Side-chain choices for a minibinder against an Actinomycetes FCD domain-containing protein

A glycine, unusual in the middle of a helix, sits among the leucines, alanines and charged residues of this site on an FCD domain-containing protein from Actinomycetes. The binder set against it had 67 residues, with two helices joined by a loop. However believable they look, all the structures and binding effects here were computed, not measured.

Target sequence: MAERPVRGGGREGHAPPGWPAEVRPPGAPDWERTAVGWLLDLCPPDYRAYEVLRRHPAVLARFAAVHVEAAVEGARRGLAHAREDLRDVVPPEALEAAVQAYEREGARLLATGRAVLLVEQALRGGRFVPRL

Starting binder: GEEERRRRMIEIIRMMIEIIIQLRQIVERRKRRGVNGDPEENEEDAELWLELARRFLELMAELEWLQ

Predicted structure:
């Protein structure tokens, strides 16, 4: 159950549909720090070595968006080739499970990519308004 | 107004159901092809699966906005 304390727009923001649960709503205290942490968790660990990404969260979000997009393409290729790649390696039931894992991973990555775009928009100063 | 919003929500739900049906059809035909199925058909199905999943997520987000 969520009770909503009264706030100004700058302290407690409104999270649009698809906003990642790991990130505080835009405008909430410390939300950008939680966004950076979440974005880094999506990326290869070596991204933490690039000071420009920590210094400029919008740049990090762009890097993360590209990385997730590449992962979606990886899932597509895995799904397309899984049966040919694995039919002589594992039993048929394990092969079907692997195909299903690619399917779920692809859908998860698509949702993650959408969440990254929302966070990027907020980091660039975008606002989210309710639809009428 | 409220009636326009309700009509749009119903249309979105109908489109999401159609997507679920198509996703099931992809799974069923893939199972019928078996492990030695034509690679070109597997590639086409993989692309279609992800396109349908993308559209489903878009519709879910729109439905949440309308609520």
């Amino acid at each position: 159950m969520a009770e909503r304390p009264v706030r100004g727009g700058g302290r407690e923001g409104h999270a649009p549909p698809g906003w990642p649960a790991e990130v505080r709503p835009p405008g909430a205290p410390d939300w950008e720090r939680t966004a950076v942490g979440w974005l880094l968790d999506l990326c290869p660990p070596d991204y933490r070595a690039y000071e420009v990404l920590r210094r400029h969260p919008a740049v990090l979000a762009r890097f993360a968006a590209v990385h997730v997009e590449a992962a979606v393409e990886g899932a597509r290729r895995g799904l397309a080739h899984a049966r040919e790649d694995l039919r002589d390696v594992v039993p048929p039931e394990a092969l079907e499970a692997a195909v299903q894992a690619y399917e779920r991973e692809g859908a998860r990555l698509l949702a993650t990519g959408r969440a990254v775009l929302l966070v990027e928009q907020a980091l660039r100063g975008g606002r989210f308004v309710p639809r009428l | 107004g409220e009636e326009e919003r309700r009509r749009r929500m119903i249309e979105i739900i109908r489109m999401m159901i159609e997507i679920i049906i198509q996703l099931r059809q992809i799974v069923e035909r893939r199972k019928r092809r078996g492990v030695n199925g034509d690679p070109e058909e597997n590639e086409e199905d993989a692309e279609l699966w992800l396109e349908l999943a993308r559209r489903f997520l878009e519709l879910m987000a729109e439905l949440e906005w309308l609520q």

Each step was compared with the working design, meaning the best variant up to that point.

Step 1, W49E, weakened the modelled interaction. Trp49, on the binder's second helix, had rested against the target's Leu79 and Glu103. The variant could not be placed reliably, but glutamate probably gave up nonpolar contact while bringing a negative charge toward Glu103.

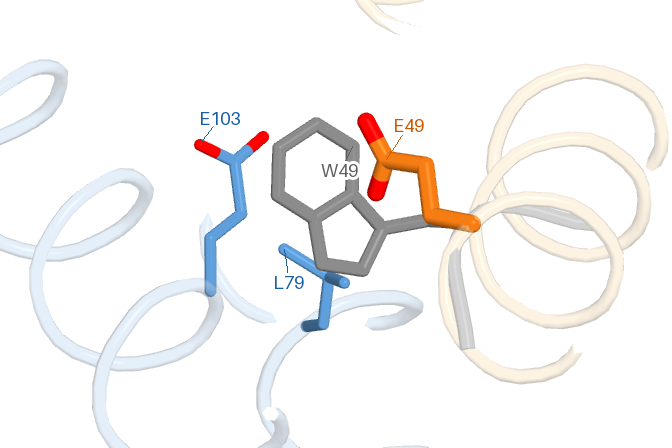
W49E, laid onto the earlier pose by Leu79 and Glu103, with the old side chain gray, the new one orange and target residues blue. Here and below, any dashes link polar atoms that lie close in one sampled model; only those that persist from model to model count as bonds in the text.

In step 2, R30Y was predicted to bind worse. Arg30, on the binder's first helix, had formed a salt bridge with target Glu103 while lying against the like-charged Arg83. Losing that bridge need not have been the cause; a stiff ring may simply have fitted badly, though no dependable pose showed it.

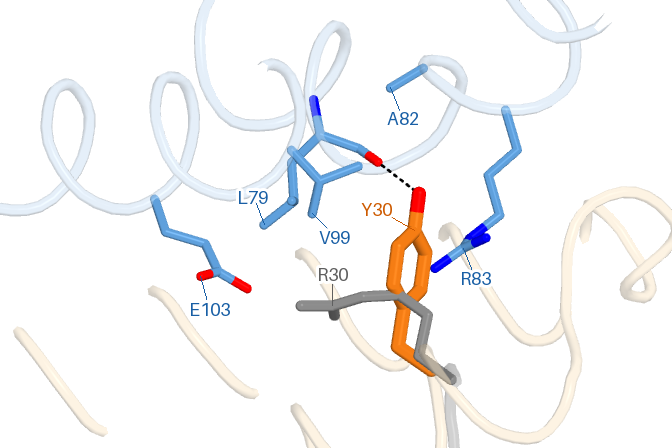
R30Y among the target's Leu79, Arg83, Val99 and Glu103.

Step 3 combined W49L+R54G, and predicted binding fell. Leucine offers target Leu79 less surface than tryptophan, and glycine, replacing an arginine that grazed target Leu110, tends to loosen a helix. With the pose uncertain, either mutation could have been responsible.

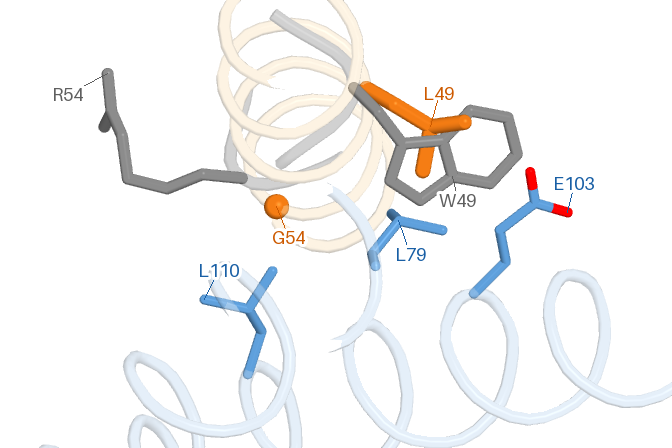
W49L+R54G with the target's Leu79, Glu103 and Leu110.

With N42Q in step 4, the modelled interaction got weaker. Asn42, on the binder's second helix, had only brushed target Ala80, and the variant had no trustworthy placement, so the contacts did not explain the loss.

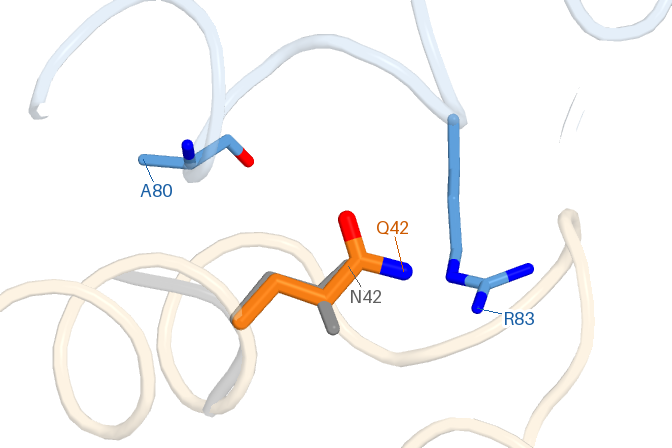
N42Q, laid onto the earlier pose near target Ala80 and Arg83.

Step 5, R54I, gave worse predicted binding. The binder's arginine had made only glancing contact with target Leu110. Isoleucine might seem a natural neighbour for leucine, but its placement stayed unresolved, and so did the reason.

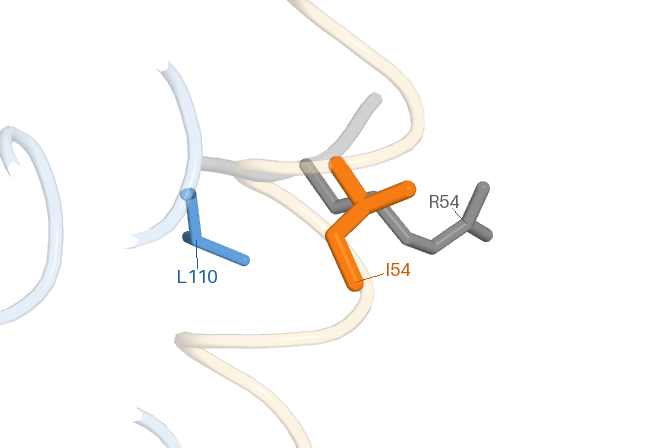
R54I beside target Leu110.

N36E, in step 6, left predicted binding about the same and was not kept. Asn36 in the binder's loop had hydrogen-bonded to target Arg87, whereas glutamate found no lasting partner. That bond apparently contributed little.

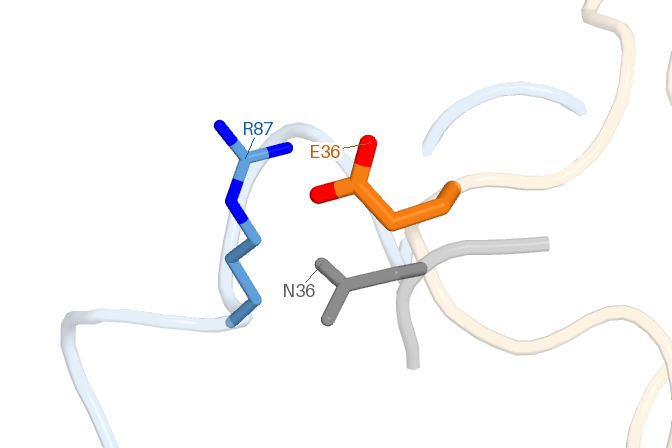
N36E near target Arg87.

Step 7 brought V27R, and the modelled interaction got stronger. Valine, on the first helix, had scarcely reached target Glu103. The longer arginine lay against it and formed a salt bridge, the likely source of the gain, while binder Lys31 picked up contact with target Glu96. This became the working design.

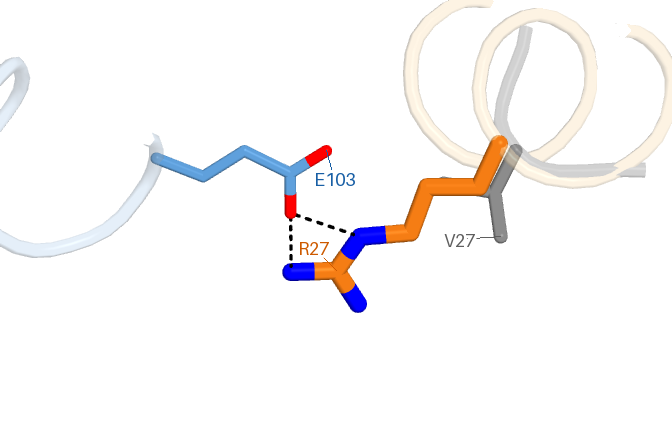
V27R with target Glu103.

In step 8, L50F was predicted to bind better and was carried forward. Leucine, on the second helix, had touched the target's Arg76 and Gly106. Phenylalanine kept those neighbours and added Val72, Ala75, Leu79 and Leu110. Its ring plausibly filled a mostly nonpolar hollow left by the absence of a side chain at Gly106.

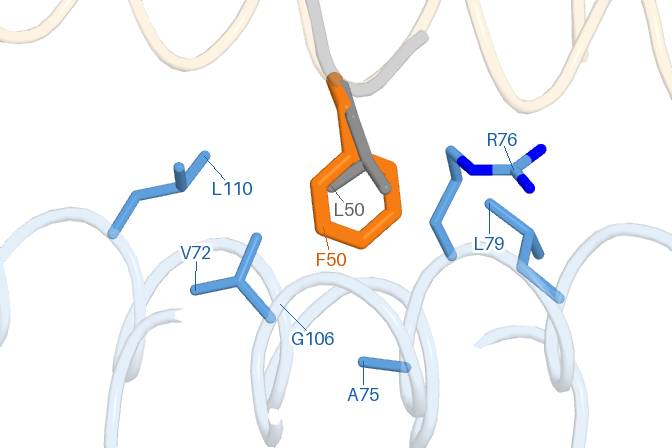
L50F among the target's Val72, Ala75, Arg76, Leu79, Gly106 and Leu110.

Step 9, A46Q+F50H, made the modelled interaction far weaker. Binder Ala46 had sat against the target's Leu79 and Ala80, next to the Phe50 patch. No reliable pose emerged. Both mutations put polar groups against nonpolar surface, and glutamine added bulk, so either or both may have done the damage.

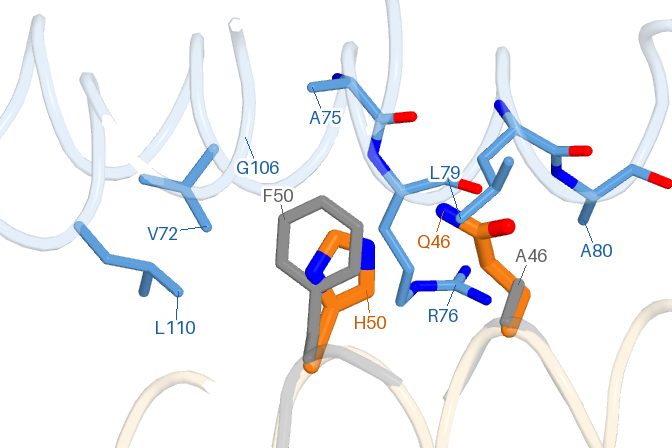
A46Q+F50H, laid onto the earlier pose by target Val72, Leu79, Ala80 and Gly106.

F50I followed in step 10 and was predicted to bind worse. Isoleucine still met the target's Val72, Arg76 and Leu110 but no longer Ala75, Leu79 or Gly106, and binder Val35 lost a backbone hydrogen bond to target Arg87. Being hydrophobic seemed insufficient without the ring's reach and shape.

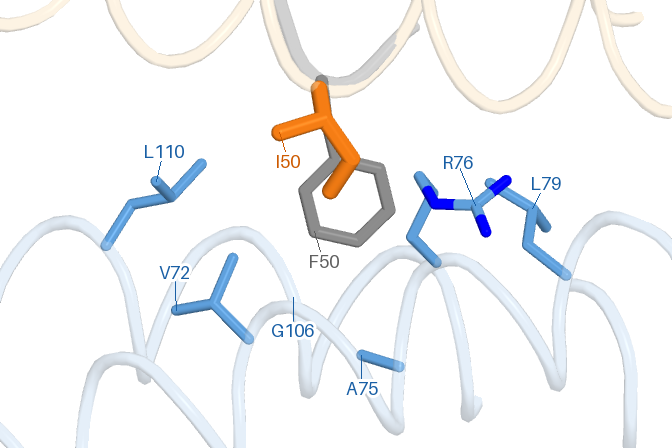
F50I with the target's Val72, Ala75, Arg76, Leu79, Gly106 and Leu110.

Step 11 repeated R54I in the newer working design, and the computed interaction weakened. This time isoleucine settled against target Leu110, while binder Pro39 and Trp49 gained contact with target Glu84 and Ala107, respectively. The extra packing left the loss unexplained.

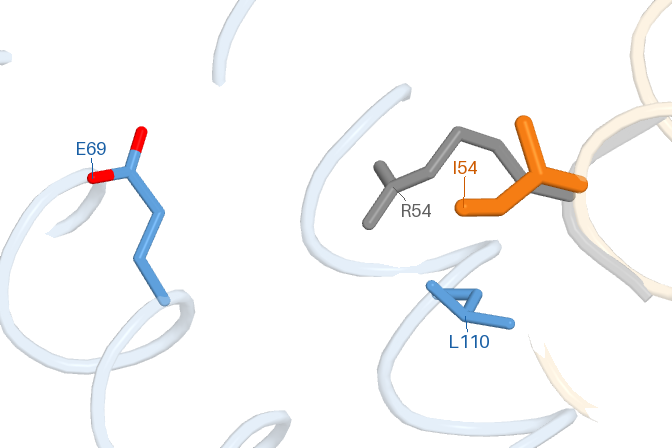
R54I near the target's Glu69 and Leu110.

Step 12, E47N+R54D, strengthened the modelled interaction, and both mutations were kept. On the second helix, Glu47 had hardly touched target Arg76, whereas Asn47 hydrogen-bonded to it. Binder Asp54 lay against target Leu110 and formed a salt bridge with target Arg114, which binder Leu57 now also contacted. Reversing the charge near an arginine made chemical sense, but this step could not divide the credit.

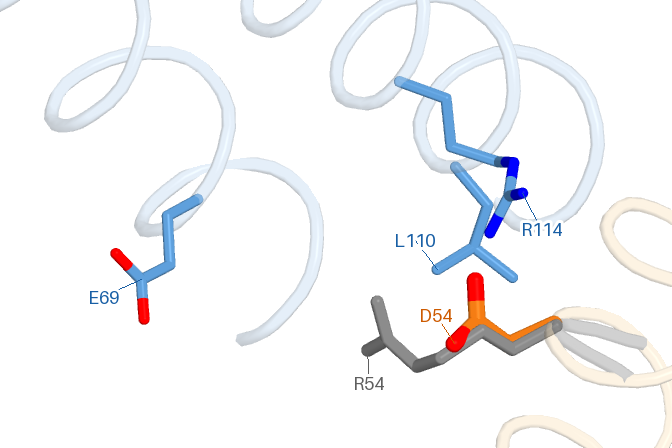
R54D with the target's Glu69, Leu110 and Arg114.

With V35Q+W65V in step 13, predicted binding got worse. In the binder's loop, Gln35 preserved the backbone hydrogen bond to target Arg87 and the contact with Leu95, and also leaned on Arg87. Near the binder's end, Trp65 had covered the target's Pro16, Pro17, Phe128, Val129 and Pro130, of which valine reached only Pro17. Binder Arg30 also lost its packing against target Arg83 and Val99. Removing the indole was the likelier cause, although neither mutation was tested alone.

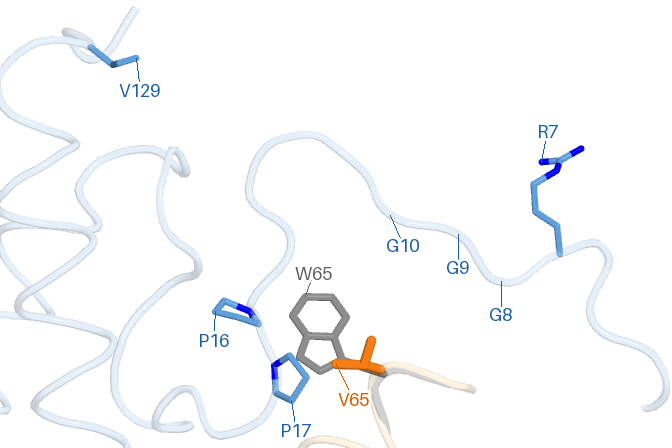
W65V by the target's Pro16, Pro17 and Val129.

Step 14, D54I, produced a weaker modelled interaction. Isoleucine retained the contact with target Leu110 but could not form the salt bridge to Arg114, suggesting that aspartate's charge mattered here.

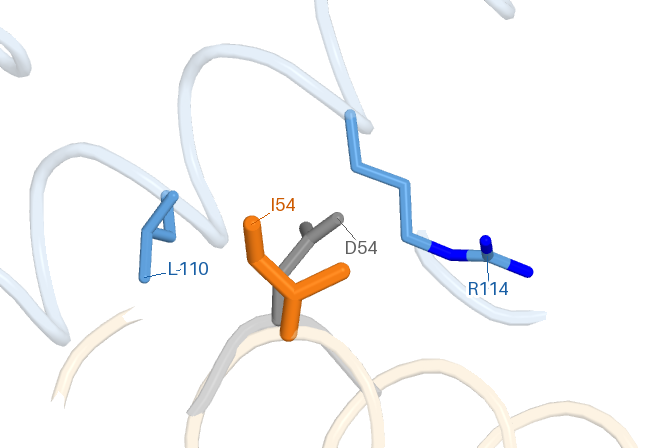
D54I beside target Leu110 and Arg114.

In step 15, R30M was predicted to bind better and joined the working design. Arginine had bridged to the target's Glu96 and Glu103 and touched Val99, but it also pressed against Arg83. Methionine merely skimmed target Leu79, Ala80 and Arg83, while binder Arg27 gained packing with target Gln100 and Glu103, and binder Lys31 with Glu96. Relief of charge repulsion may have outweighed the lost bridges. Since tyrosine was neutral too, methionine's flexibility, or having Arg27 in place by then, probably also counted.

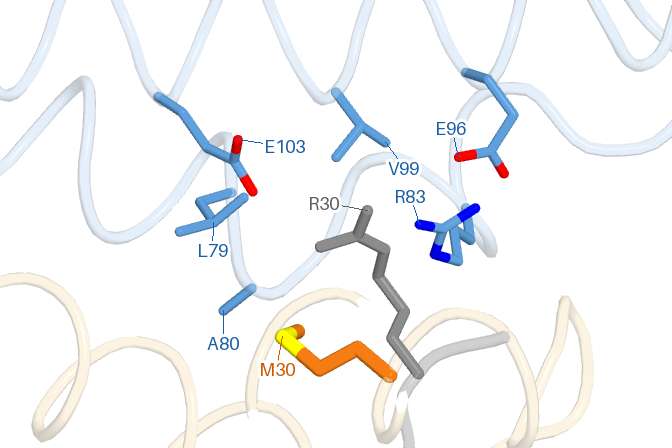
R30M among the target's Leu79, Ala80, Arg83, Glu96, Val99 and Glu103.

Step 16, N47D, left the modelled interaction essentially unchanged, so asparagine stayed. It had been resting against target Arg76, and aspartate made a salt bridge there instead. The cost of stripping water from the charges may have cancelled their attraction.

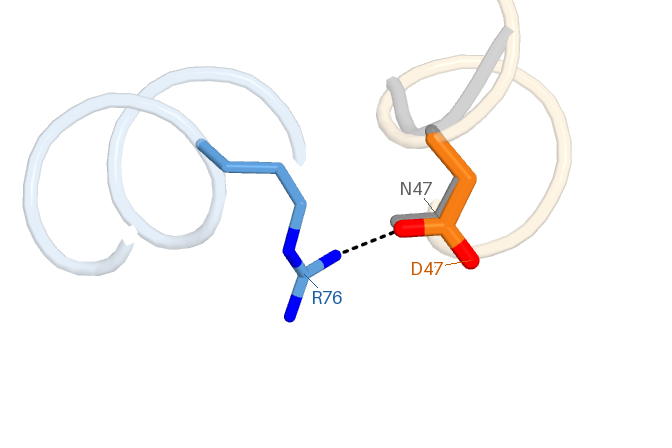
N47D next to target Arg76.

The best design overall carried V27R+R30M+E47N+L50F+R54D. It was predicted to bind far better than the start, with a confidently modelled interface.

Final binder: GEEERRRRMIEIIRMMIEIIIQLRQIRERMKRRGVNGDPEENEEDANLWFELADRFLELMAELEWLQ

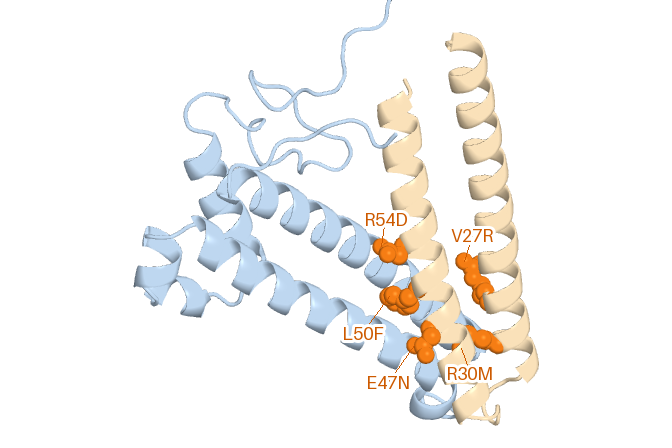
The whole final complex, with the target pale blue, the binder pale orange and side chains that differ from the start as orange spheres.

For this target, the predictions favored a nonpolar face along the binder's second helix. Phenylalanine suited position 50, over the target's Gly106, and tryptophan suited position 49, against Leu79. Ala46 and Trp65 also looked worth keeping, although each was changed only alongside another mutation, and Leu57 contributed packing but was never varied.

Around that face, they favored complementary charges: arginine at binder position 27 for target Glu103, and aspartate at 54 for target Arg114. Position 30, beside target Arg83, did best with neutral, flexible methionine, while 47 accepted asparagine or aspartate and 36 asparagine or glutamate. The choices to avoid were smaller or polar replacements for the interface aromatics, isoleucine at 54 and, at least in the starting binder, tyrosine at 30 and glutamine at 42.